# A nanobody against a TfoX C-terminal domain-containing protein

Target sequence: MGELSTLPNIGKTVEQQLNQVGIETIEQLTDIGSRGAWSRIKSIDHSACINRLYALEGAIEGIRWHNLSEEVKEELKDFYNTFK

Starting nanobody: ELQLVESGGGLVQAGGSLTVSCAASGFTFSNAVMGWSRQAPGKERELVAMITSDGYTYYADTVEGRFTISRDNAKNTLYLQMNSLKPEDTAMYYCVAREFVRGTRYSYESIYWGQGTQVTVSG

Predicted starting complex, target first:
């Protein structure tokens, strides 16, 4: 298991997808952000869902995605709906 | 001030090719995720293609292998090359951009839509 799997919400499968799109470290994930990382993943996984986007944001914030604020979830959903 | 202006639409015969483009101004194009969405009469808008700021691309299953999205960050221009066009591709094609503030959960990310350019495939 790599560095990214130490974050909440990120297991082996999601870490592999992140690695495939050039994201290997926590610093890289934080710099790119949840929306950017999700957008890259969509290029290799057309089924990337809204929960994947929530998971990435929660990982960056250091919390389980269920604990994201409603405001953050609404902002992420708005982004998701633009590119779903 | 902030604009996405599509151009290049028109009438084309089935099996033909067409390139549409989208000129962007008033925001940092190189930070944006860009996309093309289309809407045919009586149908919901659908994402056709998407390209990240650093070149990762997505295509809807209905156009994969026929359409190519690209961007020229030096010219602030997004392109969609459409080959092997079918009557089903007839739609208004819209450019969309989402710009982000890096490394933050700021709520002020911007969404920009163009006015659209019509592509009509006859035959």
């Amino acid at each position: 298991m790599g560095e990214l799997s130490t974050l909440p919400n990120i297991g082996k499968t999601v870490e592999q997808q992140l690695n495939q799109v050039g994201i290997e470290t926590i610093e890289q994930l934080t710099d790119i952000g949840s929306r950017g990382a999700w957008s890259r993943i969509k290029s290799i996984d057309h089924s990337a869902c809204i929960n994947r986007l929530y998971a990435l944001e929660g990982a960056i914030e250091g919390i389980r995605w269920h604990n994201l604020s409603e405001e953050v979830k609404e902002e992420l959903k708005d982004f998701y709906n633009t590119f779903k | 001030e902030l604009q996405l202006v599509e151009s290049g639409g028109g009438l084309v015969q089935a099996g033909g090719s067409l390139t549409v483009s989208c000129a962007a101004s008033g925001f940092t194009f190189s930070n944006a995720v860009m996309g093309w969405s289309r809407q045919a009469p009586g149908k919901e808008r659908e994402l056709v293609a998407m390209i990240t700021s650093d070149g990762y691309t997505y295509y809807a299953d209905t156009v994969e292998g026929r359409f190519t999205i690209s961007r020229d960050n030096a010219k602030n221009t997004l392109y969609l090359q459409m080959n092997s066009l079918k009557p089903e591709d007839t739609a208004m094609y819209y450019c969309v951009a989402r710009e982000f503030v890096r490394g933050t959960r700021y709520s002020y990310e911007s969404i920009y839509w163009g006015q659209g350019t019509q592509v009509t495939v006859s035959g």

The site on this TfoX C-terminal domain-containing protein is mostly helical. One stretch of the target presents Arg35, Ser39, Arg40 and Lys42, while another carries acidic residues followed by Phe79, Thr82 and Phe83. The binder's CDR2 lies mainly against the first, and CDR3 reaches both. Numbering is sequential along each chain and follows no antibody scheme.

All structures and outcomes here are computed predictions, untested by experiment. Each variant is made from the best design so far, called the parent, and compared with it.

Variant 1. Arg98→Ala shortens a CDR3 residue that forms a salt bridge with target Asp78, hydrogen-bonds to its backbone and to Thr82, and lies against Phe79 and Phe83. The variant ranks far higher and becomes the parent. Ala98 still touches both phenylalanines, while binder Val96 gains target Phe83 and binder Trp113 reaches target Thr82. A small side chain probably lets this largely nonpolar surface fit more closely, outweighing the lost polar bonds.

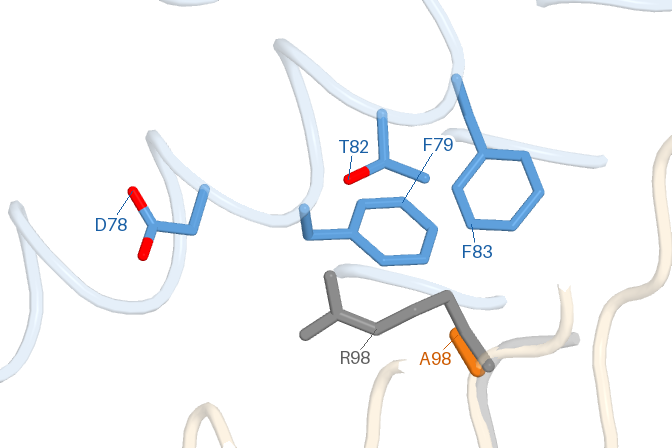
Arg98→Ala beside target Asp78, Phe79, Thr82 and Phe83, with the old side chain gray, the new one orange and target residues blue. These views use one predicted model apiece and draw its polar contacts as dashes; the description keeps to bonds found in a majority of the models.

Variant 2. Tyr58→Phe alters a CDR2 ring resting on target Lys42 and His46, and Ser107→Thr a CDR3 residue grazing target Glu75. Together they are predicted to be harmless, and the parent stays. Phe58 keeps both contacts, suggesting that the hydroxyl is dispensable, and Thr107 remains peripheral.

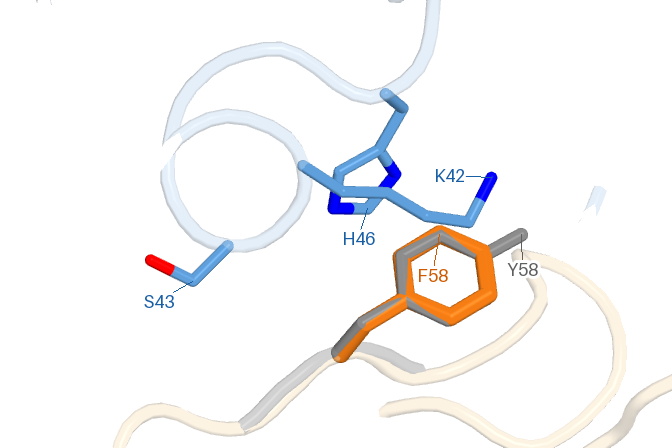
Tyr58→Phe with target Lys42, Ser43 and His46.

Variant 3. Tyr108→Phe removes the hydroxyl from a CDR3 residue that only brushes target Glu75. The rank hardly moves, so the parent is retained. Phe108 has no lasting target contact, but there was apparently little to lose.

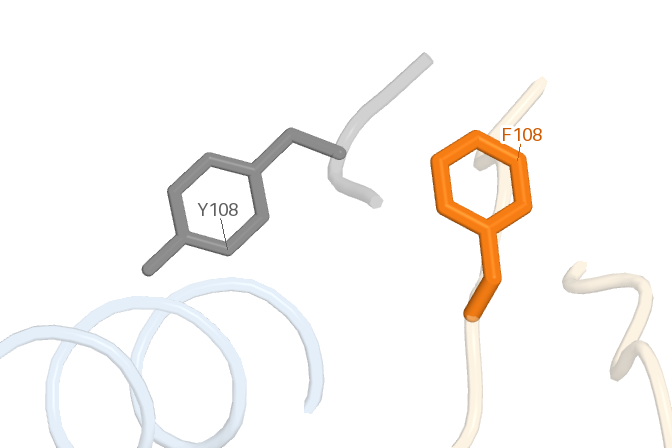
Tyr108→Phe, with the old binder laid onto the new pose and no target residue near enough to draw.

Variant 4. Tyr108→Arg changes the same residue, alongside Glu109→Ser at a position with no steady target contact in this parent. The pair is predicted to bind better and is carried forward. Both new residues lightly touch target Arg35 and Glu75, and binder Arg102 gains a salt bridge to target Asp31. A less negative loop may suit the nearby target acids, though neither substitution is tested alone.

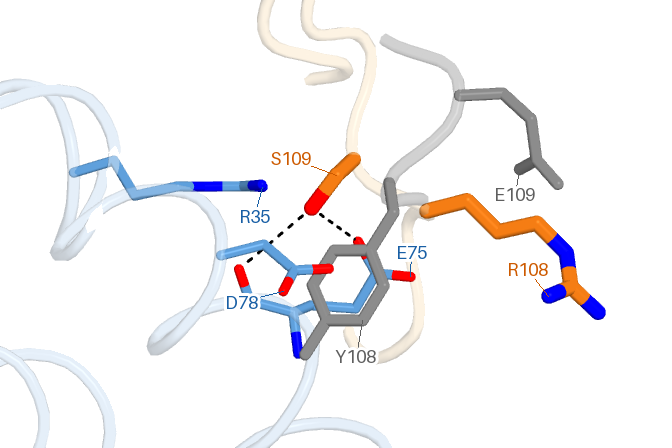
Tyr108→Arg and Glu109→Ser near target Arg35, Glu75 and Asp78, with the old binder laid onto the new pose.

Variant 5. Gly35→Val adds a side chain in CDR1 where the binder just reaches target Phe83, while Arg108→Thr replaces a residue skimming target Arg35 and Glu75. The combination is predicted to be very damaging and is dropped. No reliable pose emerges, so the new contacts are unknown. Valine may crowd target Phe83, but the two effects cannot be separated.

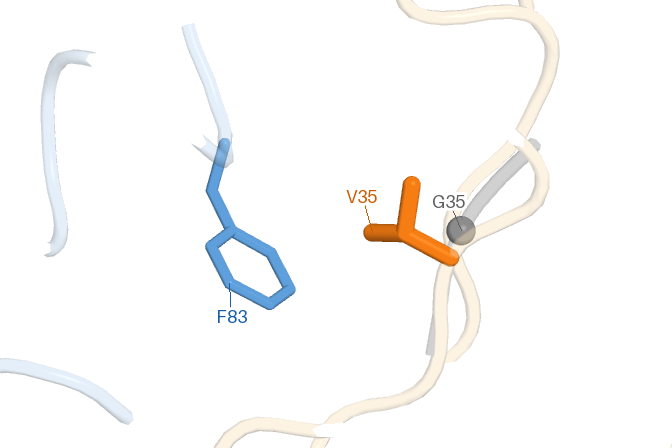
Gly35→Val with target Phe83.

Variant 6. Thr52→Glu places an acid in CDR2 where threonine sits against target Ser39 and Arg40. Predicted binding is much weaker, and the parent stays. Glu52 forms a salt bridge with target Arg40 and touches Gly36 but leaves Ser39, while binder Arg102 loses its hydrogen bond to the backbone of target Asp31. The longer side chain probably fits poorly despite its complementary charge.

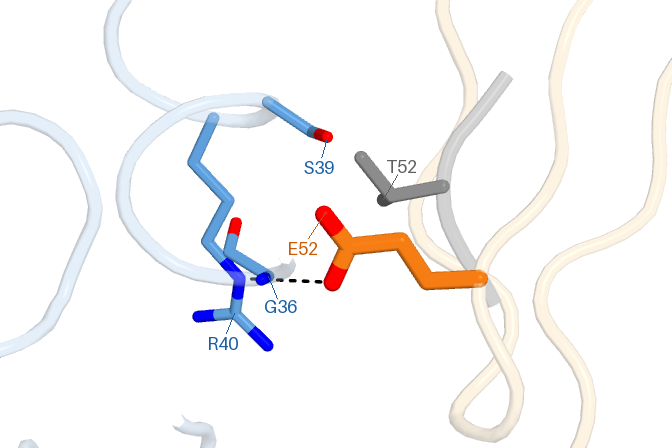
Thr52→Glu with target Gly36, Ser39 and Arg40.

Variant 7. Val33→Ile enlarges a CDR1 residue touching target Ser39 and Phe83. The substitution is predicted to be tolerated, without displacing the parent. Ile33 trades target Ser39 for Phe79, and binder Arg102 stops packing against target Asp31, in what seems an even exchange.

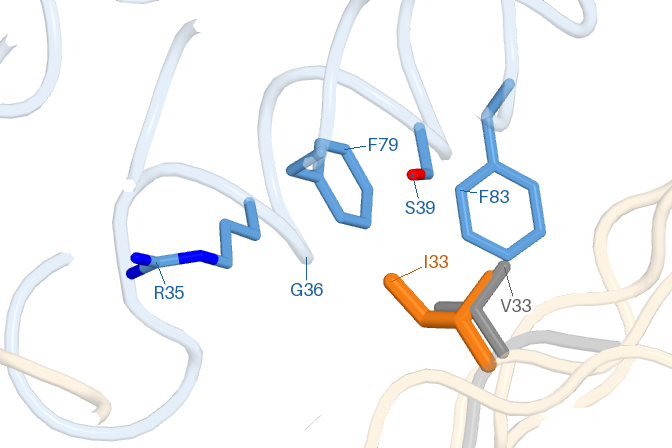
Val33→Ile among target Ser39, Phe79 and Phe83.

Variant 8. Tyr59→Phe in CDR2 and Ser109→Tyr in CDR3 change residues in faint contact with the target, the first at His46 and the second at Arg35 and Glu75. This variant ranks lower and is set aside. Phe59 sits much as before, Tyr109 finds no stable partner, and binder Arg102 loses its polar bonds to target Asp31. Bulk at 109 may shift CDR3, although the pairing leaves this uncertain.

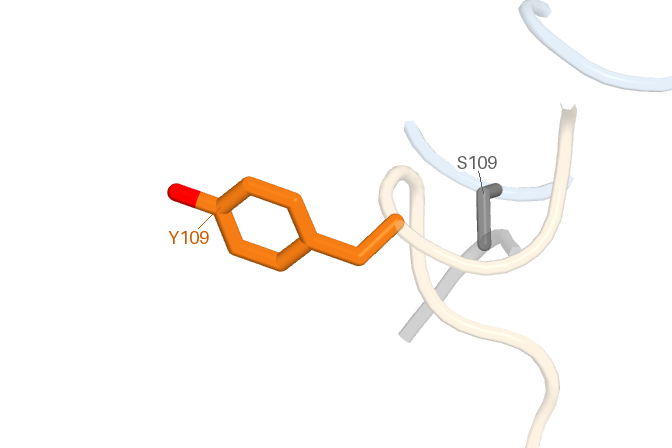
Ser109→Tyr, with the old binder laid onto the new pose and no target residue near enough to draw.

Variant 9. Tyr58→Arg and Tyr59→Leu remove the ring lying on target Lys42 and His46 and its neighbor at the edge of His46. The result is predicted to bind far worse and is discarded. Arg58 meets target Lys42, Ser43 and the Phe83 backbone but loses His46, and Leu59 makes no lasting contact. Binder Met50 also leaves target Lys42. Losing aromatic packing plausibly costs more than the new contacts return.

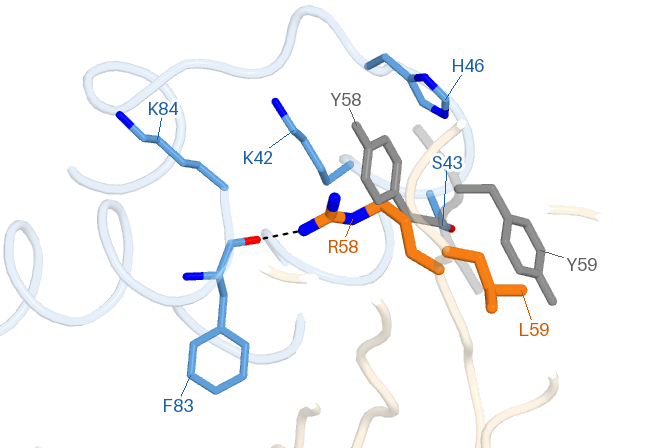
Tyr58→Arg and Tyr59→Leu with target Lys42, Ser43, His46 and Phe83.

Variant 10. Asp54→Gly removes a CDR2 salt bridge to target Arg40, and Arg108→Tyr replaces a residue loosely touching target Arg35 and Glu75. The variant ranks about level with the parent, which stays. Gly54 has no steady contact, while Tyr108 rests on target Glu75. Either the salt bridge contributes little or the substitutions offset each other.

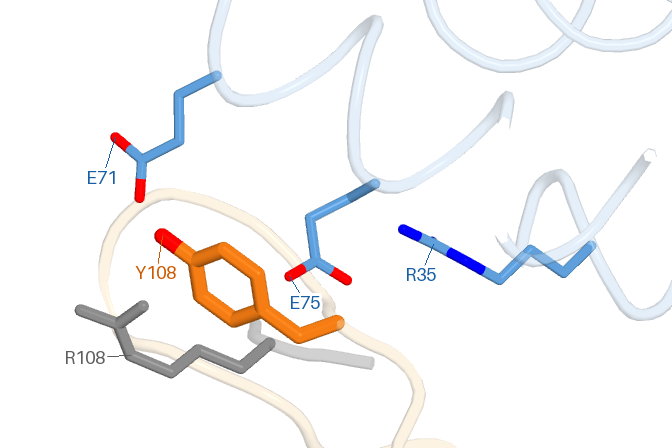
Arg108→Tyr near target Arg35, Glu71 and Glu75, with the old binder laid onto the new pose.

Variant 11. Tyr56→His changes a CDR2 residue that hydrogen-bonds to the backbone of target Val21 and lies against Val21 and Arg40. With it, Tyr58→Ile removes the ring on target Lys42 and His46. The pair is predicted to be very harmful and is not kept. Target Val21 and His46 lose these partners as both new residues meet Ser43, and binder Met50 again leaves target Lys42. One or both large rings probably help seat CDR2.

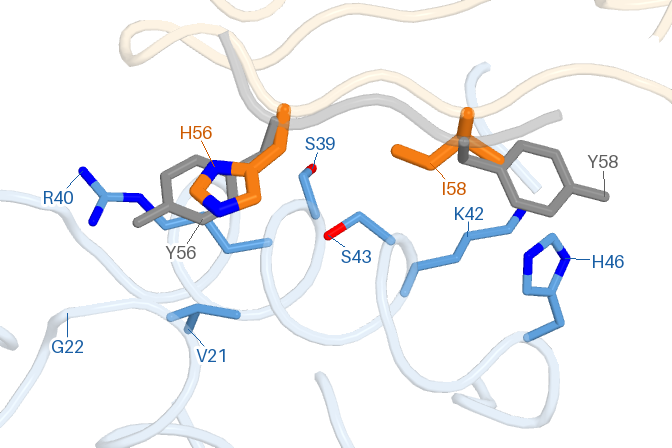
Tyr56→His and Tyr58→Ile with target Val21, Arg40, Lys42, Ser43 and His46.

Variant 12. Arg108→Asn removes a charge at the fringe of target Arg35 and Glu75. Predicted binding is essentially unchanged, and the parent remains. Asn108 grazes target Glu75, and the hydrogen bond to the backbone of target Asp31 passes from binder Arg102 to Gly103. Position 108 does not appear to need a positive charge.

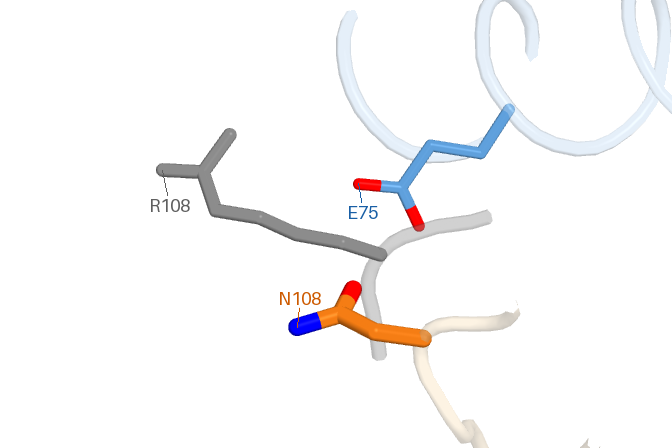
Arg108→Asn with target Glu75.

Variant 13. Phe100→Leu trims a CDR3 residue covering target Arg35, Gly36 and Phe79, while Arg102→Ser replaces one held to target Asp31 by a salt bridge and a hydrogen bond. Predicted to bind more tightly, this variant becomes the parent. Leu100 keeps only target Arg35, Ser102 scarcely reaches Asp31, and binder Ser109 now packs against target Arg35. Smaller residues may let the loop settle better, but the contacts do not clearly explain the gain or assign it to either substitution.

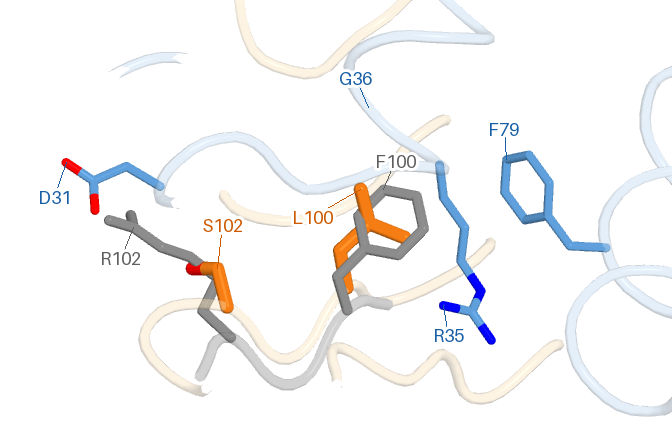
Phe100→Leu and Arg102→Ser with target Asp31, Arg35, Gly36 and Phe79.

Variant 14. Val33→Lys puts a charge where valine meets target Ser39 and Phe83, and Thr57→Gln lengthens a CDR2 residue brushing target Ser43. The variant ranks far lower and is dropped. Lys33 hydrogen-bonds to target Ser39 and lies against Phe79 and Phe83, Gln57 stays marginal, and binder Thr52 loses target Arg40. The cost of burying a charge in a nonpolar patch is a likely cause, though it is not isolated.

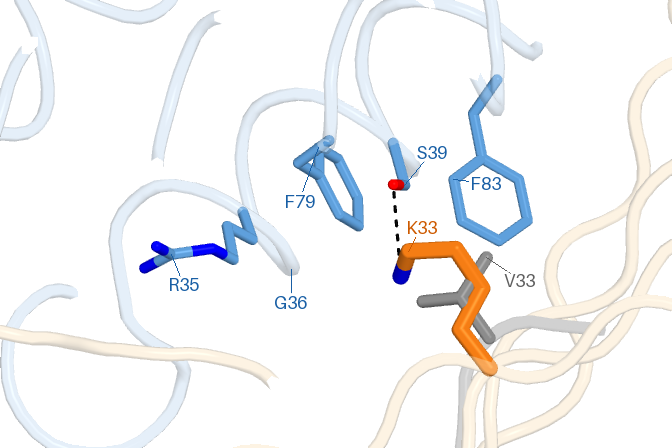
Val33→Lys among target Ser39, Phe79 and Phe83.

Variant 15. Val33→Ile returns on the current parent, where valine still touches target Ser39 and Phe83. It is predicted to be harmless, and the parent is unchanged. Ile33 contacts target Arg35, Phe79 and Phe83, suggesting room for a little more nonpolar bulk but no reward for it.

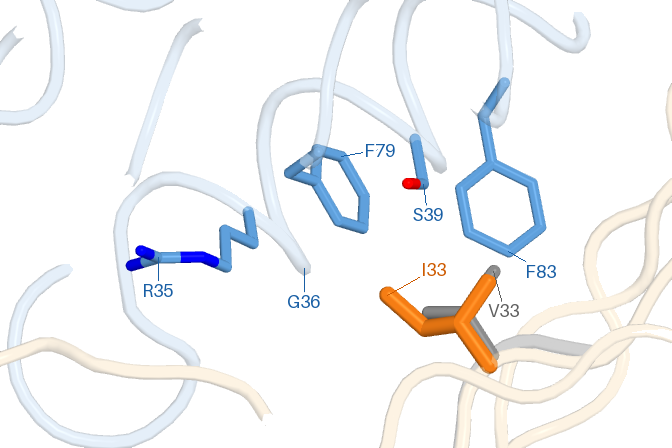
Val33→Ile with target Arg35, Ser39, Phe79 and Phe83.

Variant 16. Thr104→Pro alters a CDR3 residue with no steady target contact, and Arg108→Tyr removes the salt bridges that this parent makes to target Glu71 and Glu75. The pair ranks about the same and is not adopted. Pro104 stays clear of the target, Tyr108 skims Arg35 and Glu75, and binder Ser109 no longer packs against target Arg35. Those salt bridges seem to add little.

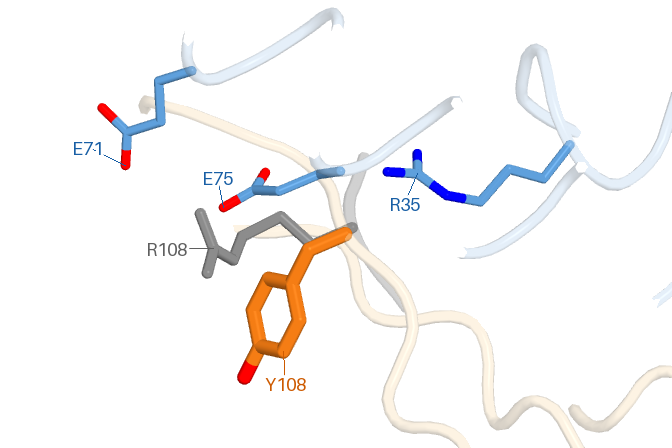
Arg108→Tyr with target Arg35, Glu71 and Glu75.

Variant 17. Val96→Tyr introduces a large ring at the base of CDR3, where valine contacts target Thr82 and Phe83. The variant is predicted to bind worse, so the parent stands. Tyr96 keeps only Thr82, and binder Val33 and Ala98 also lose target Phe83. Despite new contacts elsewhere, the ring probably disrupts the close fit around that phenylalanine.

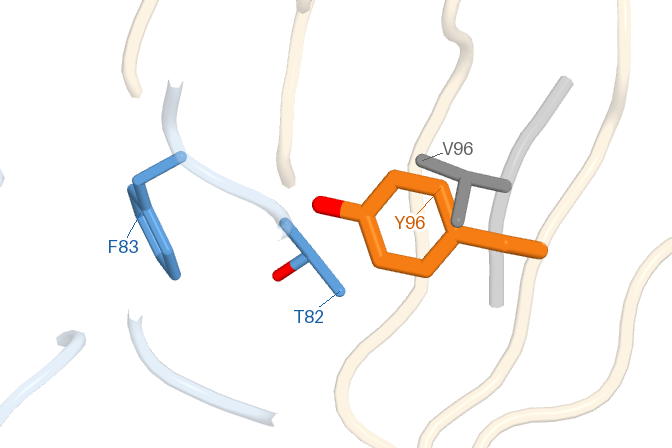
Val96→Tyr with target Thr82 and Phe83.

The best design overall is variant 13, carrying Arg98→Ala, Phe100→Leu, Arg102→Ser, Tyr108→Arg and Glu109→Ser. It ranks far higher than the start, and its interface is predicted with confidence.

Final nanobody: ELQLVESGGGLVQAGGSLTVSCAASGFTFSNAVMGWSRQAPGKERELVAMITSDGYTYYADTVEGRFTISRDNAKNTLYLQMNSLKPEDTAMYYCVAAELVSGTRYSRSSIYWGQGTQVTVSG

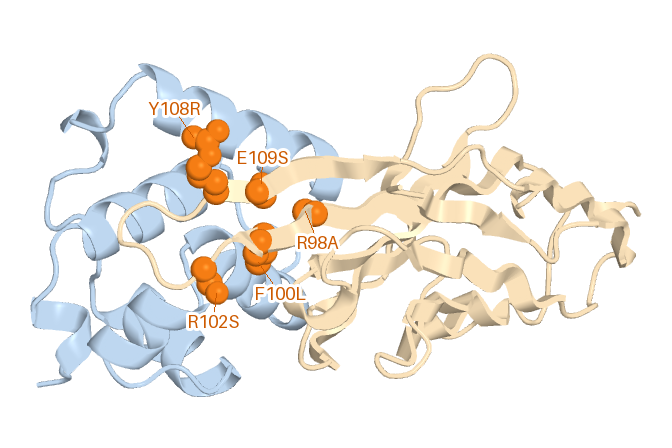
The final complex, with the target pale blue, the binder pale orange and side chains that differ from the start as orange spheres.

The predictions favor a compact nonpolar surface around target Phe79, Thr82 and Phe83, built from binder Val33, Leu47, Met50, Val96 and Ala98. Alanine in place of arginine at 98 is the clearest single gain, and position 33 accepts valine or isoleucine. In CDR2, they favor a short threonine at 52 against target Ser39 and Arg40, tyrosine at 56 reaching target Val21, and an aromatic ring at 58 on target Lys42 and His46. In CDR3, they favor leucine at 100 and serine at 109 beside target Arg35, along with serine at 102, although each arrives as part of a pair. Binder position 108 accepts several chemistries.

The predictions disfavor glutamate at binder position 52 and tyrosine at 96. Paired substitutions also caution against lysine at 33, valine at 35, tyrosine at 109, and replacing the large rings at 56 and 58. On this target, close fit appears to count for more than additional salt bridges.